Antibody Fv variants against PhoP

The target is the bacterial alkaline phosphatase synthesis transcriptional regulatory protein PhoP: MAKIAIIDDDPDIVDASSLVLQSKGYDVITASNPTDGYKIVMEQNPDLIILDVMMIEPDDGFFLAQKFRKMNIDTPIIMYTSVSKSLGMEFGASEMVPVDDFVEKPISPETLVDKVEKLLAIHLKE

The starting Fv, with its heavy (HC) and light (LC) chains each numbered sequentially: VH: QVQLQESGPGLVKPSQTLSLTCSFSGFSLSSSLMTFGWIRQPSGKGLEWLAHISWDDEKNYNPSLKSRLTISKDTSKNQVSLKITSVTAADTAVYFCARRLLFGVESDSWGQGTLVTVSS VL: DIQMTQSTSSLSASVGDRVTITCRASQSSVAKLNWYQQKPGKAVKLLIYWLDDLQSGVPSRFSGSGSGTDYTLTISSLQQEDFATYFCQQYASKVKTFGQGTKLEIK

A model of the two together, with the target as the first chain:
């Protein structure tokens, strides 16, 4: 059973995303701030990470993803955020953390599940 | 080269309002995503964070001082300002401004500081 | 609010020594922690961010570590230019707090 981490300080986003992923049979772990997000990824080794950008600082999710990659954690990351994709890419092209998808909030539950399943399938082929 | 320069009154009387300005060179407030902060250091003591303001005008204040603090920015003048009302001798310190560049790479630049003395 | 305590106000060491400076948080699991260097007449300089990440241009003899409530800055081989005051800072919450500082004096 795949384990999905959701790291987002919006409890409504966390609750809604958890519910839809659990209904599809995923095990879901959550954190509401970057410190707890770092901890759950290190301790519980999720198969995929859904990560918000703006938490305590406006770029927390970006630096958290960068920290995971510096530690050689190559777990698929979906950036799921209110920050527009073009804004995030415009300012960090050479420092852009290799995340696997960049998704602007909101999206439908079906689209979220499809993106999760697509990335998990890609990593199984490797 | 990025430079930050604090400007303040030097001497302020108790109960008055302390006004501080941070001027920038080497970058423009309108050209990059940044946050700006004010930090102070009383003589022989540690650093105390006061406030910061983001590019999108989001503001955060030290809650022990929040009722007395106002941070603002003026993009046309390339300046960030801090006001502290109802000052006392406890507000005597060196005041620093600092800038952090957002997204990509941690980048943190501080000014040299300006001394403000509150004395009757 | 998360309070940061540097219980050692000053420390003396010789060039070449391994030096550790400690910082204690009032709450556990502070991952967003910075270390700053302050020298007289110079701008304050960021050394370490996010607990253990080295800022660009900072010599590799500086390192950060810690877990729970206890955090350290280590200088593996002290150089003469490392004479300074060192501050920890947490930014794990919207309220940022600094330790009181540790002055490193070279014998």

Every structure and outcome here comes from a computed prediction, not from a laboratory measurement.

The first variant is HC Val105→Tyr, in CDR-H3, where the valine only grazes target Phe63. The prediction puts it level with the start, which remains the running best. The tyrosine does settle against Phe63, but that aromatic contact brings no evident advantage in this setting.

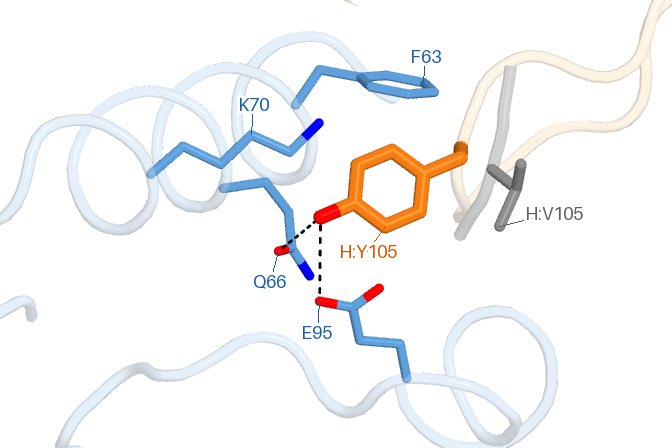
HC Val105→Tyr near target Phe63, Gln66, Lys70 and Glu95, with the old side chain gray, the new one orange and target residues blue. These views use one predicted model apiece and draw its polar contacts as dashes; the discussion ignores those that don't recur across predictions.

The next variant combines HC Ser54→Tyr, HC Asn60→Arg and LC Ser29→Ile. The serines brush target Pro58 and Thr35, respectively, and the asparagine has no steady partner. It comes out ahead in the prediction and becomes the running best. HC Tyr54 hydrogen-bonds to target Glu57 and lies against Pro58, while HC Arg60 forms a salt bridge with Glu57 and a hydrogen bond to the Ile56 backbone. LC Ile29 stays peripheral, but LC Val30 now meets target Thr35, Tyr38 and Lys39, as LC Ala31 leaves Thr35. Better complementarity to the acidic loop is a likely reason, though the substitutions are not separated here.

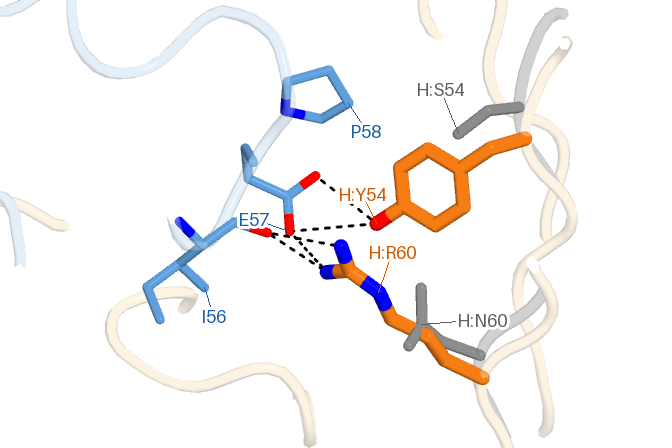
HC Ser54→Tyr and Asn60→Arg with target Ile56, Glu57 and Pro58.

LC Trp50→Lys replaces a CDR-L2 residue that covers target Phe63 and Leu64 and hydrogen-bonds through its backbone to Lys67. This variant falls behind the running best. The lysine still reaches Phe63 and hydrogen-bonds to target Gln66, but loses Leu64 and Lys67, and the salt bridge from LC Asp53 to Lys67 also goes. A thin, charged chain probably covers this hydrophobic helix face less well than an indole.

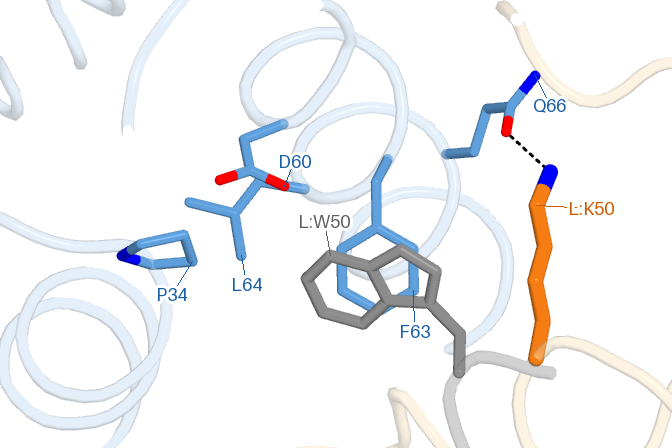
LC Trp50→Lys with target Pro34, Asp60, Phe63, Leu64 and Gln66.

LC Ser28→Asn, Ser93→Arg and Lys96→Tyr come together. Ser28 lightly touches target Thr35 and Lys39, Ser93 skims target Ile56, and Lys96 forms a salt bridge with target Glu57. The prediction places the variant far behind. Neither the asparagine nor the arginine finds a stable contact, while the tyrosine rests on Glu57 and hydrogen-bonds to it. Trading a charge pair for a neutral hydrogen bond is a plausible cost, although the other substitutions may contribute.

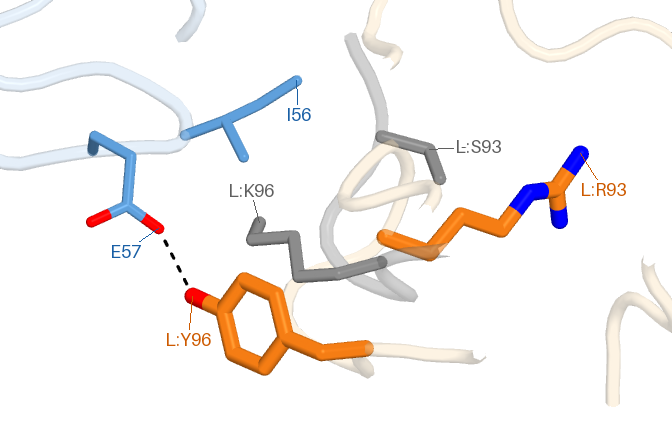
LC Lys96→Tyr and Ser93→Arg beside target Ile56 and Glu57.

Another variant carries HC Trp55→Tyr, Leu102→Trp and Phe103→Ile. Trp55 lies on target Met54 and Pro58, and Leu102 on Pro58 and Asp59. Phe103 sits among target Val53, Asp59 and Phe91, its backbone hydrogen-bonded to Asp59. This combination comes out far behind. HC Trp102 now contacts Asp59, Phe62 and Phe91, and HC Ile103 lies against Phe62 and Phe63 without the backbone bond. HC Tyr55 meets Pro58 and Leu87. The rearrangement suggests a poorly seated CDR-H3 tip, but neither substitution there can be blamed alone.

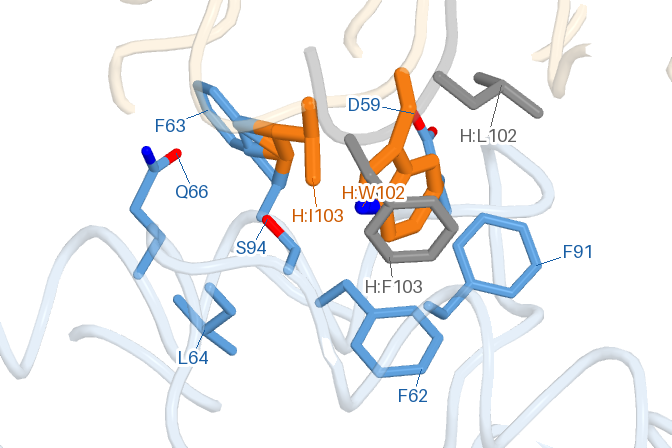
HC Phe103→Ile and Leu102→Trp, with the old binder laid onto the new pose, among target Asp59, Phe62, Phe63 and Phe91.

LC Asp52→Tyr changes a residue that is salt-bridged to target Lys67. By itself, it leaves the design far behind in the prediction. The ring leans on Lys67, but both this salt bridge and the neighbouring one from LC Asp53 disappear. That lysine apparently needs a countercharge here, and packing along its side chain does not compensate.

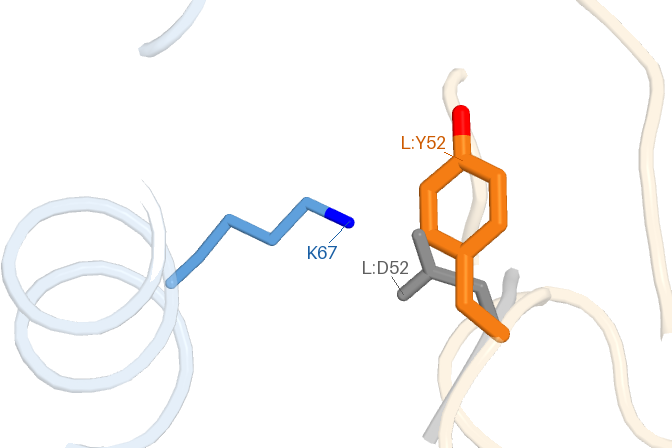
LC Asp52→Tyr beside target Lys67.

HC Arg60→Asn restores the starting residue in place of the arginine that engages target Glu57 and the Ile56 backbone. The variant comes out behind, so the arginine stays. The shorter, neutral asparagine makes no lasting contact, which supports a share for HC Arg60 in the earlier gain, probably through its reach and charge.

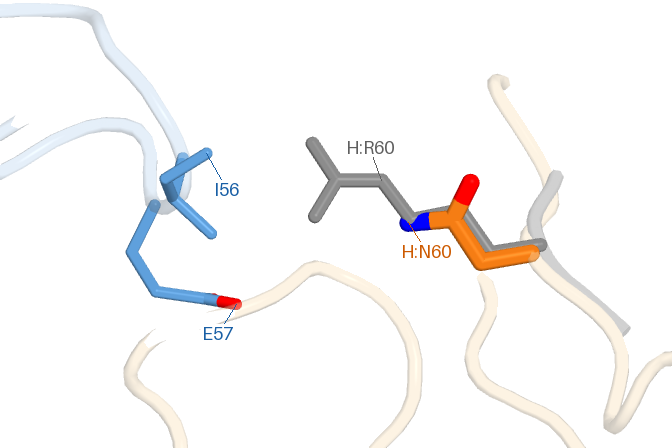
HC Arg60→Asn with target Ile56 and Glu57.

HC Trp55→Tyr is next paired with HC Gly104→Ser. The tryptophan rests on target Met54 and Pro58, and the glycine just reaches target Phe63 and Met96. The pair moves ahead in the prediction, and both substitutions enter the running best. HC Tyr55 keeps Pro58 but gives up Met54, HC Ser104 only grazes Phe63, and HC Tyr54 now also packs against Glu57. The smaller ring may let its neighbour settle, but the contacts do not clearly explain the gain or assign it to either substitution.

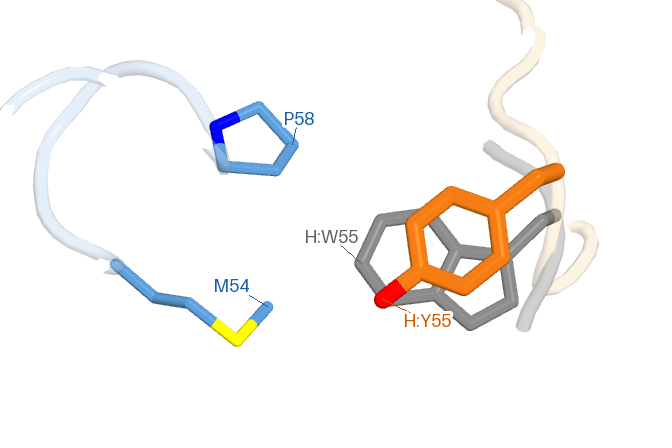
HC Trp55→Tyr with target Met54 and Pro58.

The following variant joins HC Leu33→Val, HC Tyr54→Asn and LC Lys32→Arg. The leucine contacts target Phe91, the tyrosine holds Glu57 and Pro58, and the lysine pairs with Asp60. It ends up behind the running best. The arginine preserves the salt bridge and adds target Pro34, but the valine scarcely reaches Leu87 and the asparagine retains only Pro58. HC Tyr55 also loses Pro58, and HC Arg100 its bridge to Glu57. Shortening the two HC side chains seems the likelier cost, though neither is isolated.

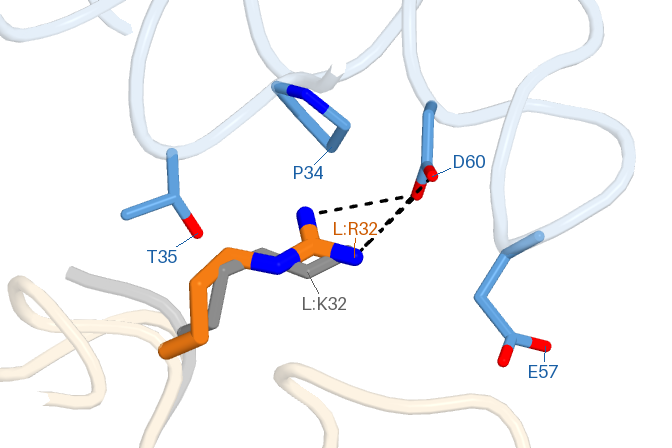
LC Lys32→Arg with target Pro34, Thr35, Glu57 and Asp60.

HC Leu33→Ile moves the branch point of the CDR-H1 side chain lying against target Phe91. The predicted result is essentially unchanged, and the leucine is kept. The isoleucine has no consistent contact with the target, so the leucine's packing probably contributes little.

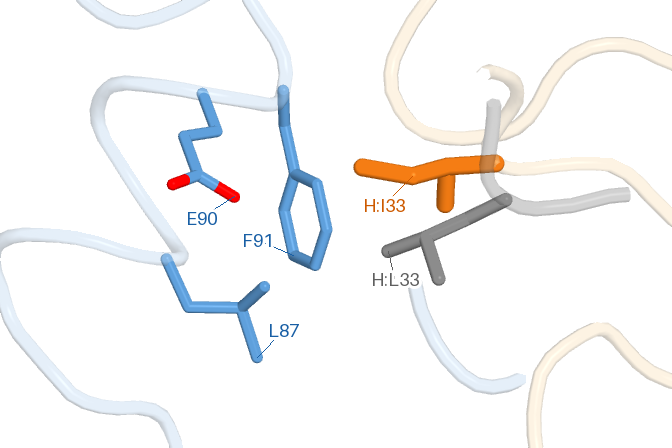
HC Leu33→Ile near target Leu87, Glu90 and Phe91.

HC Ser104→Phe is then combined with LC Asp53→Tyr and LC Tyr91→Leu. The serine and the original tyrosine skim target Phe63 and Ile56, respectively, while the aspartate forms salt bridges with Lys67 and Lys70. The variant comes out level and is not carried forward. LC Tyr53 lies along both lysines and hydrogen-bonds to the Lys67 backbone, while the other new residues make only glancing contacts. Packing may offset the lost charge, so LC position 53 looks more tolerant than 52, unless the accompanying substitutions mask a cost.

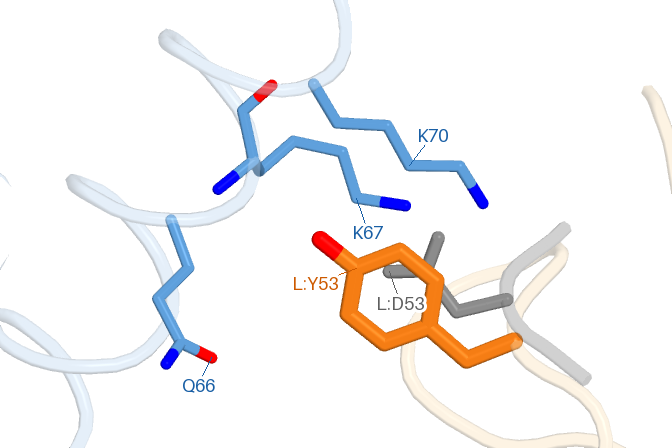
LC Asp53→Tyr with target Gln66, Lys67 and Lys70.

HC Arg60→Ile and LC Lys32→Thr replace the arginine on target Ile56 and Glu57 and the lysine on target Asp60. In the prediction this is about a tie, and the running best stands. The isoleucine finds no steady partner, but the threonine packs against and hydrogen-bonds to target Thr35, and LC Trp50 picks up Pro34. Since exchanging the arginine for asparagine is costly, these new LC contacts may be compensating for its loss.

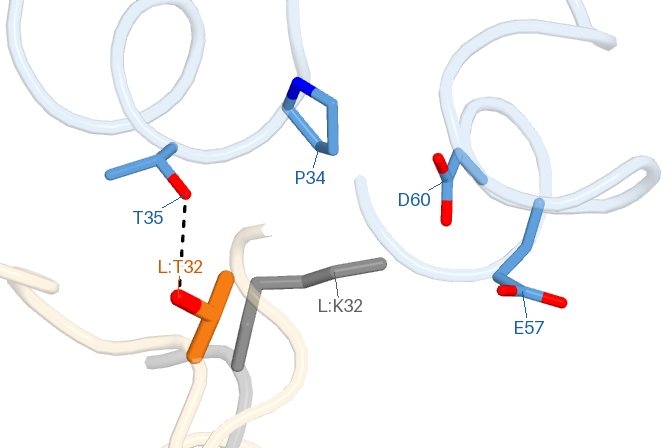
LC Lys32→Thr with target Pro34, Thr35, Glu57 and Asp60.

LC Ala92→Leu enlarges a CDR-L3 residue in faint contact with target Thr35 and Ile56. The prediction puts this variant behind. The leucine packs against Thr35, so the contacts alone do not explain the drop; the extra bulk may be awkward to accommodate.

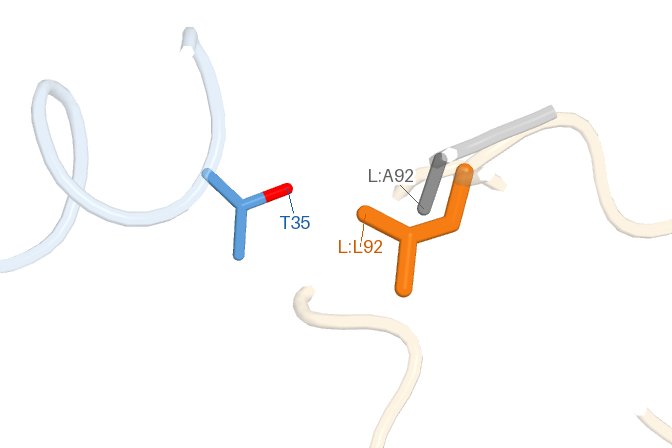
LC Ala92→Leu beside target Thr35.

HC Val105→Tyr is tried on the current running best, where the valine rests against target Glu95. It comes out ahead and is kept. The tyrosine lies on target Phe63, while HC Arg100 loses its salt bridge to Glu57. The same aromatic contact makes no difference in the starting design, so its value presumably depends on the intervening substitutions, perhaps through how they position CDR-H3.

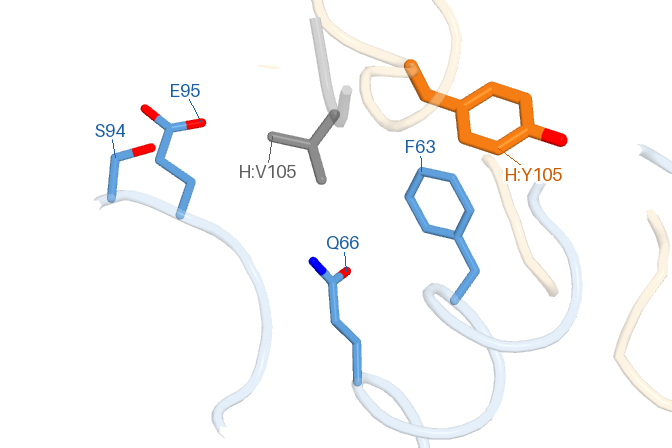
HC Val105→Tyr with target Phe63, Gln66, Ser94 and Glu95.

This last variant is the best overall, far ahead of the start in the prediction and with a confidently modelled interface. It carries HC Ser54→Tyr, Trp55→Tyr, Asn60→Arg, Gly104→Ser and Val105→Tyr, together with LC Ser29→Ile.

Its sequence: VH: QVQLQESGPGLVKPSQTLSLTCSFSGFSLSSSLMTFGWIRQPSGKGLEWLAHIYYDDEKRYNPSLKSRLTISKDTSKNQVSLKITSVTAADTAVYFCARRLLFSYESDSWGQGTLVTVSS VL: DIQMTQSTSSLSASVGDRVTITCRASQSIVAKLNWYQQKPGKAVKLLIYWLDDLQSGVPSRFSGSGSGTDYTLTISSLQQEDFATYFCQQYASKVKTFGQGTKLEIK

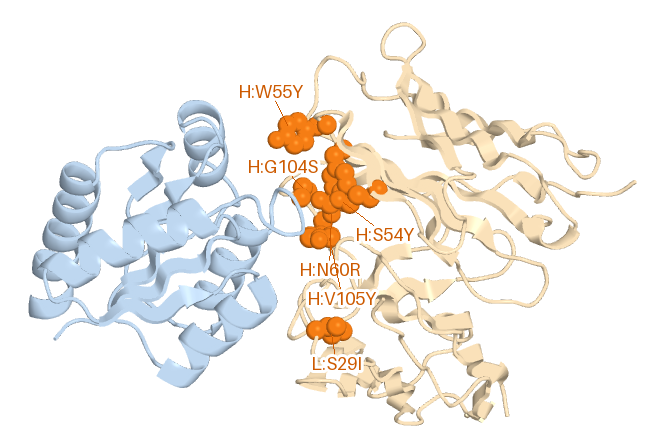
The final complex, with the target pale blue, the binder pale orange and side chains that differ from the start as orange spheres.

Taken together, the predictions favor a binder that surrounds PhoP's acidic stretch with positive charge: HC Arg60 and LC Lys96 at target Glu57, HC Arg100 at Asp59, and LC Lys32 at Asp60, though this last pairing may be replaceable. Target Lys67 calls for the opposite charge, above all from LC Asp52. Aromatic residues suit the surfaces between, with HC Tyr54 over target Glu57 and Pro58, HC Phe103 among Val53, Phe62 and Phe91, LC Trp50 across Phe63 and Leu64, and, in the final background, HC Tyr105 on Phe63.

The predictions argue against trading the charge at LC 52 for a ring or the ring at LC 50 for a lysine, and against added bulk at LC 92. On the less direct evidence of combined substitutions, they also favor keeping LC Lys96 and the HC Leu102 and Phe103 pair. Extra packing alone is no guarantee of better predicted binding.